An aspartate closed the chain of the target, Curlin from Alphaproteobacteria, just beyond a strand rich in hydrophobic side chains. A 63-residue minibinder was modelled against that strand and the sheet beside it.

Target sequence: MTFSILKTATASLVLAAAFSAPAMANCNSAYLEQWGGGNGVAIEQYGFCNGTSVIQNGWGNTTMTFTDGAFNTTAIGQQGYGNEAYTAQGGVGNATGIAQFGRNNRADTTVGGRNNAVGVIQVGNGNSAETRQYGSGNVALIIQD

Starting binder: MKEEEEKIFKFAAGPFFDYAKSSGREEVFLIYEKEEGNERERYVYEASIEEAEEIAEEVFEKN

Folding the sequences together gives this model.
């Protein structure tokens, strides 16, 4: 287990000053596959050991993810045309999954807190879901077809 | 083809179901909306994780 957060805070905090800590990675990871055309992705990750994975297969699909915390997982899969996925996760140990198949489906998820999970599965055309989840241990699934 | 769509489905939905199975919960809060004939039906209930996964796979396979 690697504690790479020491780089950012502890490099500033080493007022016990005689110590030279090596730069450590924050172990955040991002994975992206895009197939087709006109697809867009923006991934922002802050904090420690967060993971974000995105696959887009089609045309005009959009994904924007924001994560600020520790051990949060985001997985997005889009197949088709004009699908939109927006996620924000803050806190510790949260999981978000969005799977969109078809045209013009929109999912907008927000998760804050500890050990929460949300899944959104949209099949078809023009489905829309907006979720907001706060607290601890909440698990919800939205399926639209 | 269908294999590529199934890969994307498992890639995107897998982490949610993996989390749910490891969380110690027996049920998830499920909102399921579907079109049946000329009407849109909505079901909101706590489903077992297994049932939720089966519904998700059925919805994907009908696509």

The structures and outcomes were all computed, and no measurement of affinity backs them.

The binder's first strand, around residues 28 to 35, paired with the target's backbone from V139 to the terminal D145. Its first helix lay across the target's sheet, and its second covered target residues F101, V123 and I143. Each design was built on the best so far, called the template. All edited positions belong to the binder.

Relative to the template, the first design, L30V with A52L, was predicted to be a poorer binder. L30, in the pairing strand, had rested against the target's L141 and I143, whereas valine only grazed L141. L52, in the second helix, reached L141, but the binder's backbone bond to target V139 was lost. Added bulk from the helix apparently did not make up for a shorter strand residue.

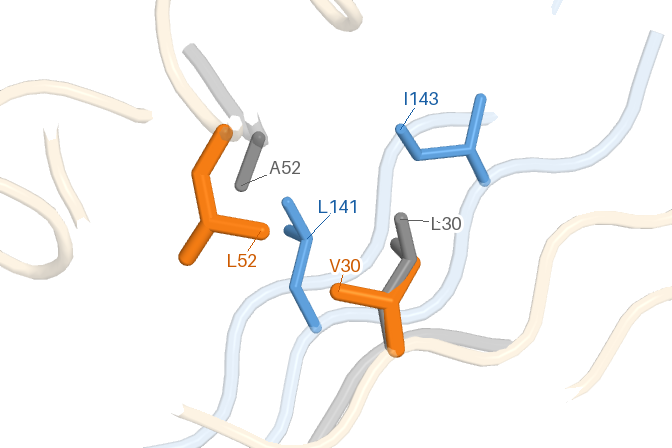
L30V and A52L beside L141 and I143, with old side chains gray, new ones orange and target residues blue. Only one of the repeated predictions is pictured each time, with dashes for its possible hydrogen bonds; the text follows the consensus of the predictions, so the two can differ.

For F17L with F29H, the computed verdict was unfavorable. Histidine kept the backbone pairing at position 29 and the contact with target A140. Leucine at 17, in the first helix, lost the ring's hold on target L141, which seemed the likelier cost.

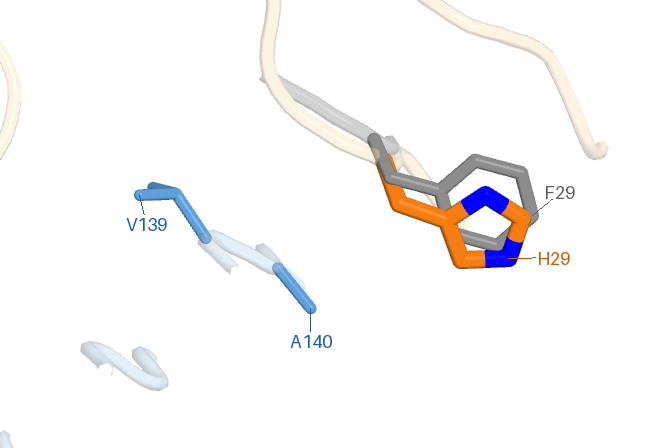
F29H beside the target's V139 and A140.

Variant Y32F with R40E showed a predicted loss in affinity. Phenylalanine met the target's I143 as tyrosine had. R40, in the second strand, had hydrogen-bonded to target N127 and the backbone of D145; glutamate did neither, and may have been repelled by the acidic chain end.

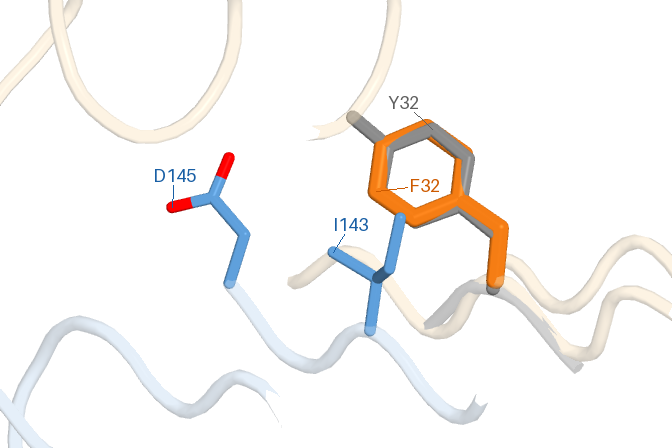
Y32F beside the target's I143 and D145.

In the calculation, F9Y with K34V looked like an even trade. Tyrosine in the first helix preserved the ring's contacts with target F101 and I121, while valine in the pairing strand sat more closely against D145. The template stayed.

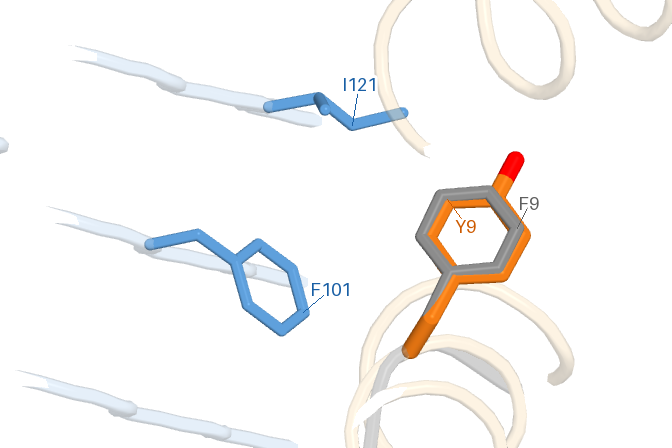
F9Y beside the target's F101 and I121.

The F29E and E35R variant was expected to bind more strongly than the template, and replaced it. E29 kept the pairing with target V139 and L141, so that pairing needed no aromatic ring. R35 still bonded to D145 through its own backbone. Exchanging a negative charge for a positive one near the aspartate plausibly helped, although no salt bridge appeared and neither edit was tested alone.

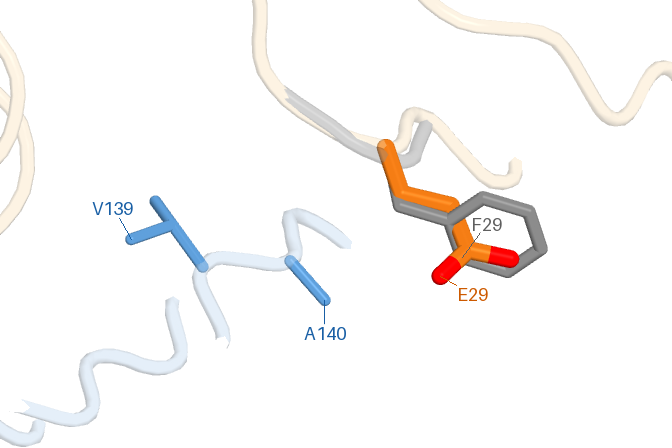
F29E beside the target's V139 and A140.

Together, F11L and A52K made a far poorer binder in the prediction. F11, in the first helix, had covered target Y31, S53, V54, I55 and I76, and A52 had lain just within reach of L141 and I143. The variant could not be placed reliably, so any explanation was tentative, though a lysine near those hydrophobic residues would be costly to bury.

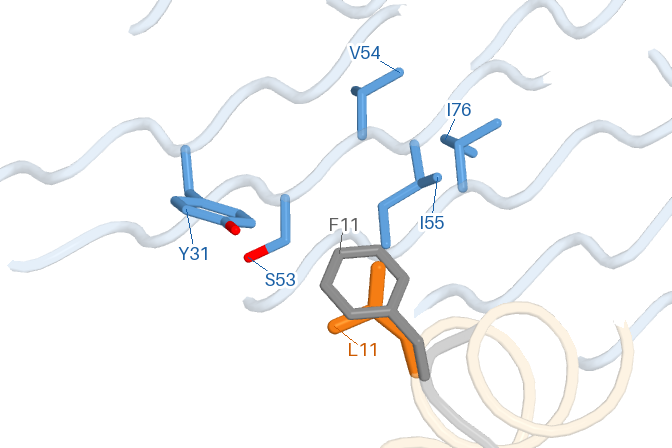
F11L with the target's Y31, S53, V54, I55 and I76.

The modelled verdict on F11W with E33L was strongly unfavorable. Tryptophan gained a hydrogen bond to target S53 but gave up V54 and I76. Leucine at 33 maintained the strand pairing, yet could not supply the glutamate's hydrogen bond to target Q144. Either change could have contributed.

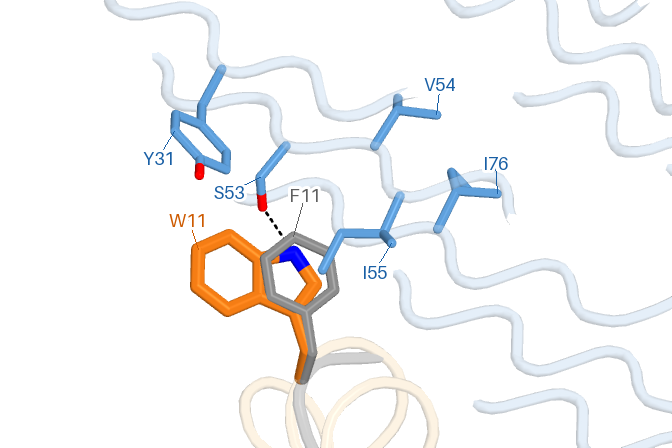
F11W beside the target's Y31, S53, V54, I55 and I76.

Variant V59Q with N63Q brought a large computed loss in affinity. V59, in the second helix, had touched target V123, I143 and D145; glutamine retained only I143. The terminal Q63 extended to target F101 as well as V123. A long polar side chain at 59 probably suited this largely hydrophobic patch poorly.

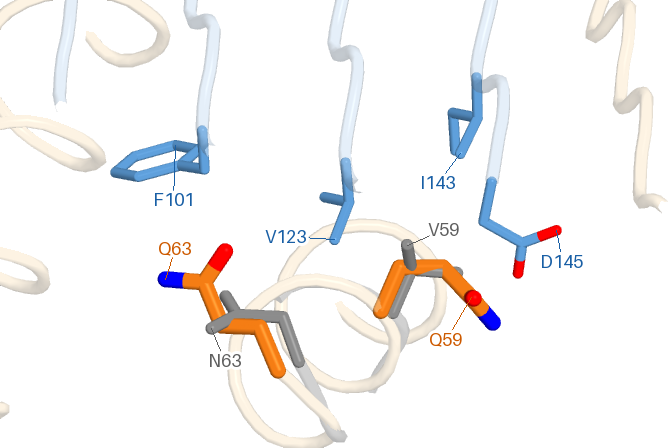
V59Q and N63Q among the target's F101, V123, I143 and D145.

When modelled, F16Y with V59I looked like a severe downgrade. Both kept their neighbors, and Y16 added a hydrogen bond to the backbone of target A140, so the contacts did not explain the result. Crowding was one possibility, since F16 in the first helix already lay over target A117, V118, G119 and V139 to L141, and both edits added bulk.

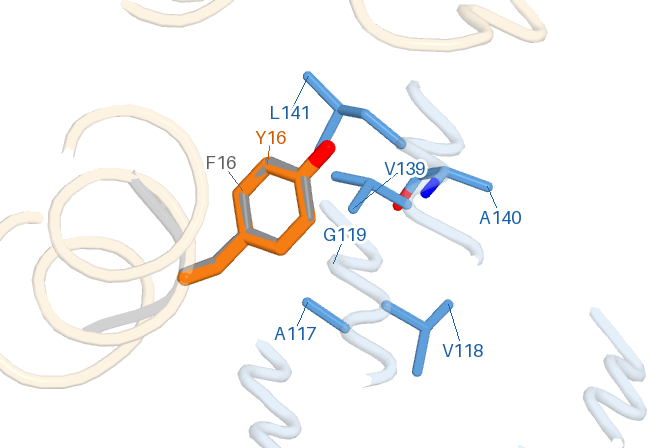
F16Y beside the target's A117 to G119 and V139 to L141.

For F11A with R40K, binding was expected to be stronger than the template's, and both edits were carried forward. Alanine surrendered the ring's broad contact and merely brushed target I55 and A75. Lysine kept the bond to target N127 and restored one to the backbone of D145, which binder R35 now also engaged. Better bonding at the chain end may have been responsible; in any case, the large ring at 11 was dispensable here.

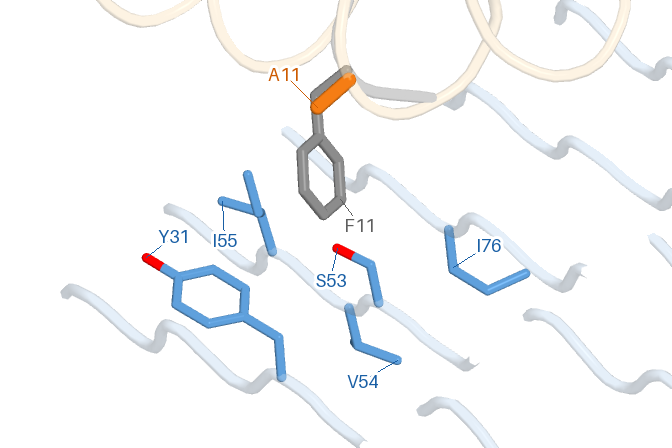
F11A beside the target's Y31, S53, V54, I55 and I76.

Relative to the new template, L30W with R35F gave a much poorer predicted binder. Tryptophan still met target L141 and I143, but neighboring E29 lost its backbone pairing, as though the ring had pried the strands apart. F35 lost the hydrogen bonds to D145. The paired strand thus suffered at both ends.

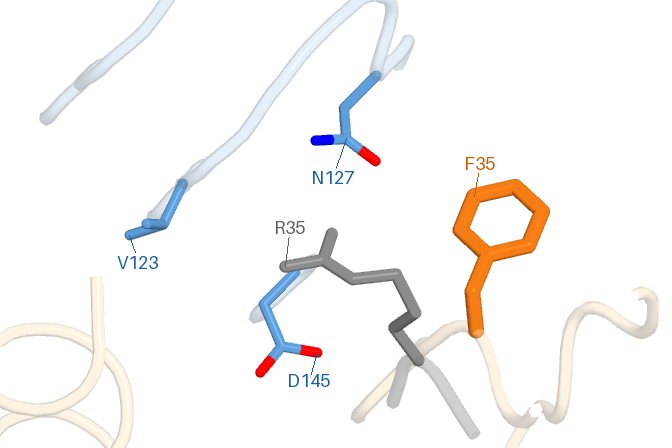
R35F near the target's V123, N127 and D145.

For Y32W with V59W, the predicted verdict was heavily unfavorable. W32 stayed against target I143, and W59 added a contact with I121 and a hydrogen bond to D145. However, binder R35 lost its bonds to D145, and the binder's I55 left I143. The large rings seemed to gain contacts by displacing existing ones.

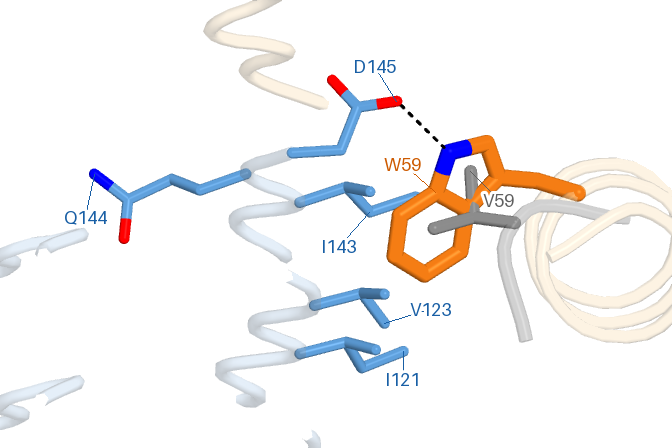
V59W among the target's I121, V123, I143, Q144 and D145.

Variant E29N with V59A showed essentially no change in predicted affinity and was not retained. Asparagine preserved the pairing, like every residue tried at 29. Alanine withdrew from target V123 and I143, while binder Y32 and K62 came against D145. Position 59 appeared to tolerate shrinking more readily than growth.

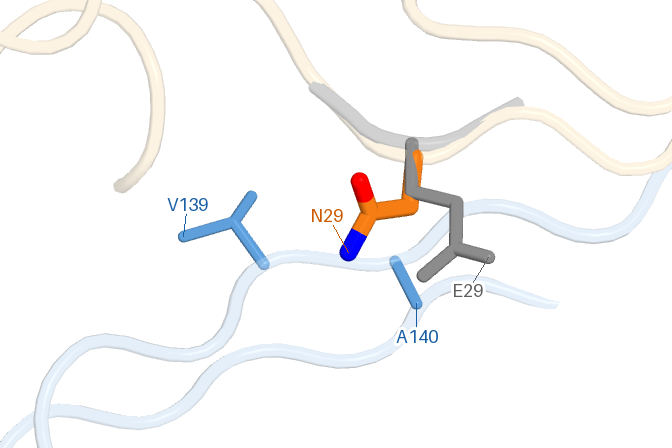
E29N beside the target's V139 and A140.

In simulation, E5R with R35D looked like a major downgrade. Arginine in the first helix touched target Q79 and F101 just as glutamate had. D35 paired backbone to backbone with D145 but lost the arginine's other contacts there. Bringing like charges together was a plausible penalty, consistent with the earlier gain when E35 was replaced.

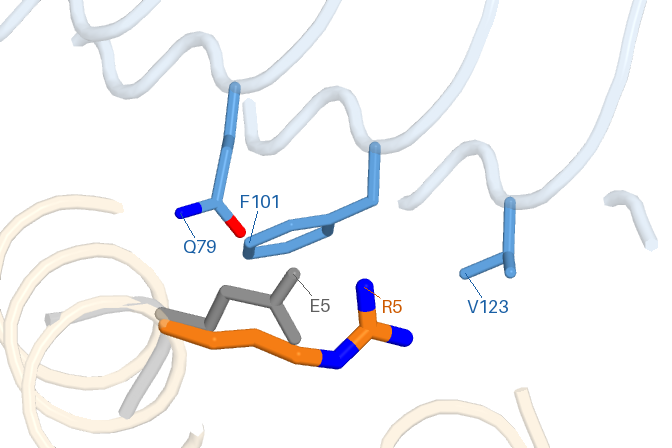
E5R near the target's Q79, F101 and V123.

The A11L and R25E variant was expected to bind more weakly than the template. Leucine regained contact with target Y31, S53 and I55. In the loop before the pairing strand, however, glutamate lost the arginine's bond to the backbone of target G137 and its contact with V139. Arginine can donate hydrogen bonds to a backbone carbonyl and glutamate cannot, which may have decided the matter.

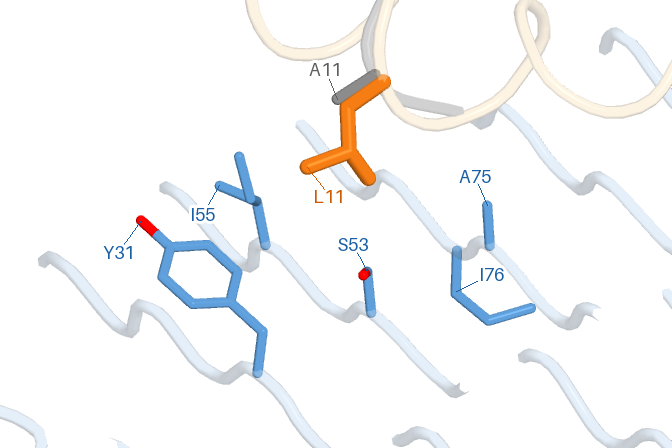
A11L beside the target's Y31, S53, I55, A75 and I76.

Compared with the template, E5N with A20G made a far poorer binder in the model. N5 stayed against target Q79 and F101, and G20 lost only a faint contact with V139, too little to explain the result. Both residues favor helices less than those they replaced, so the first helix may have been destabilized.

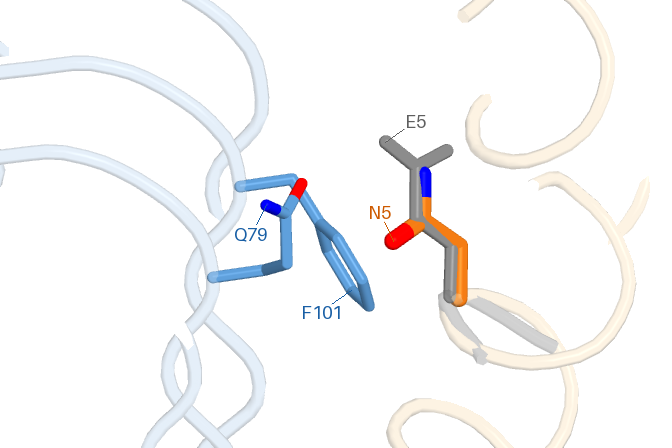
E5N beside the target's Q79 and F101.

The computed verdict on F9Y with P15F was favorable, and this design became the template. P15 had touched target A75, whereas phenylalanine spread over T73, A75 and A95, small residues that left room for a ring. Y9 kept target F101 but released I121, which binder A13 and F17 took up, and binder Y19 left target N115. Because F9Y had appeared earlier in a neutral design, P15F was the likelier contributor, perhaps also by removing a proline from the helix.

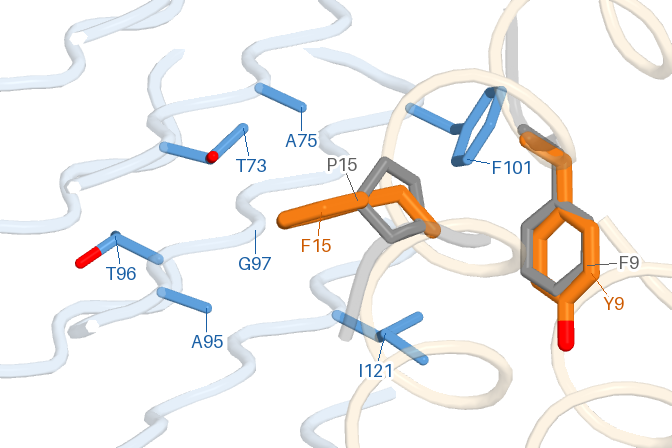
P15F and F9Y with the target's T73, A75, A95, T96, G97, F101 and I121.

Variant E33R with K34E suffered a large predicted loss in affinity. R33 lost the hydrogen bond to target Q144 and the backbone pairing with D145, and binder R35 lost its bond to D145 too. E34 made only glancing contact but put another acid near the aspartate. The end of the paired strand appeared to have frayed.

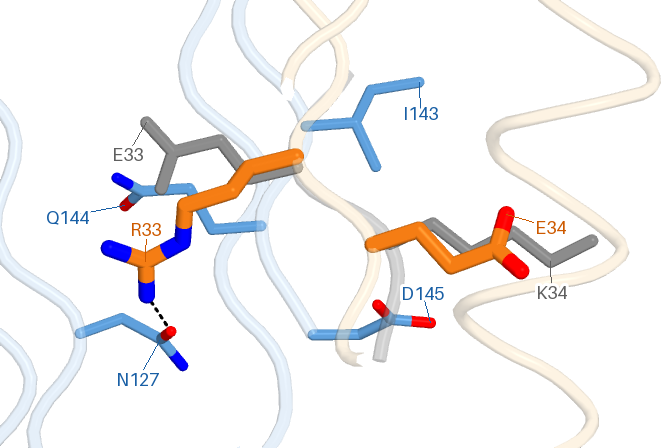
E33R and K34E near the target's N127, I143, Q144 and D145.

On computation, Y19Q with E33K looked like a downgrade. Glutamine in the first helix kept target A95 but lost A117 and the tyrosine's bond to the backbone of G93. K33 preserved the pairing but, like leucine and arginine before it, made no hydrogen bond to target Q144. That recurring loss suggested a role for glutamate, although 33 was never edited alone.

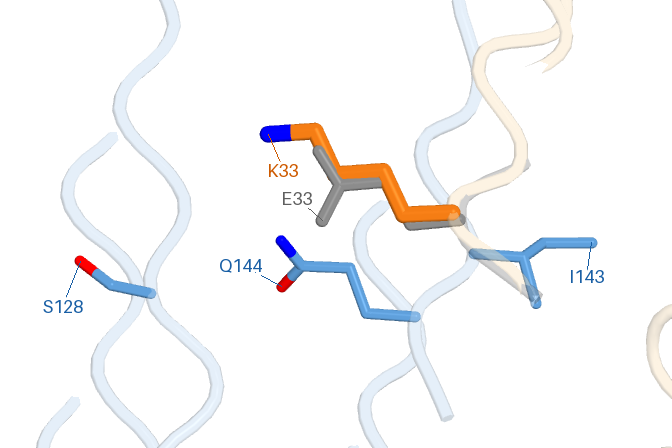
E33K near the target's S128, I143 and Q144.

The best design overall carried F9Y, F11A, P15F, F29E, E35R and R40K. It was predicted to bind far better than the starting binder, with a confidently modelled interface.

Final binder: MKEEEEKIYKAAAGFFFDYAKSSGREEVELIYEKREGNEKERYVYEASIEEAEEIAEEVFEKN

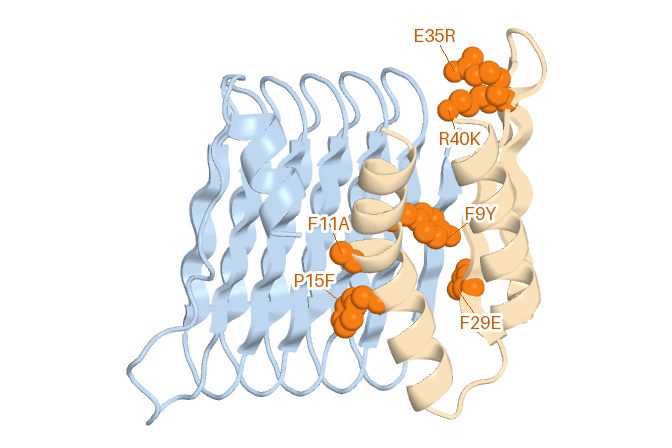
The final complex, with the target pale blue, the binder pale orange and side chains that differ from the start as orange spheres.

The predictions favored a binder whose strand stayed paired with target V139 to D145, with a medium-sized leucine at 30 against L141 and I143 and a glutamate at 33 bonding to Q144. Position 29 accepted polar side chains. Near the target's acidic end, the preferred designs had arginine at 35 and lysine at 40, while arginine at 25 held the backbone of G137.

In the first helix, the predictions favored phenylalanines at 15, 16 and 17 over the target's small and hydrophobic residues, an aromatic ring at 9 against F101, and tyrosine at 19. Alanine sufficed at 11, and 59 was best kept to valine or alanine. Since edits came in pairs, these preferences remained inferences. The features to avoid were acids near D145, extra bulk at 16, 30 or 59, lysine at 52, weak helix formers in the first helix, and new contacts gained at the expense of strand pairing.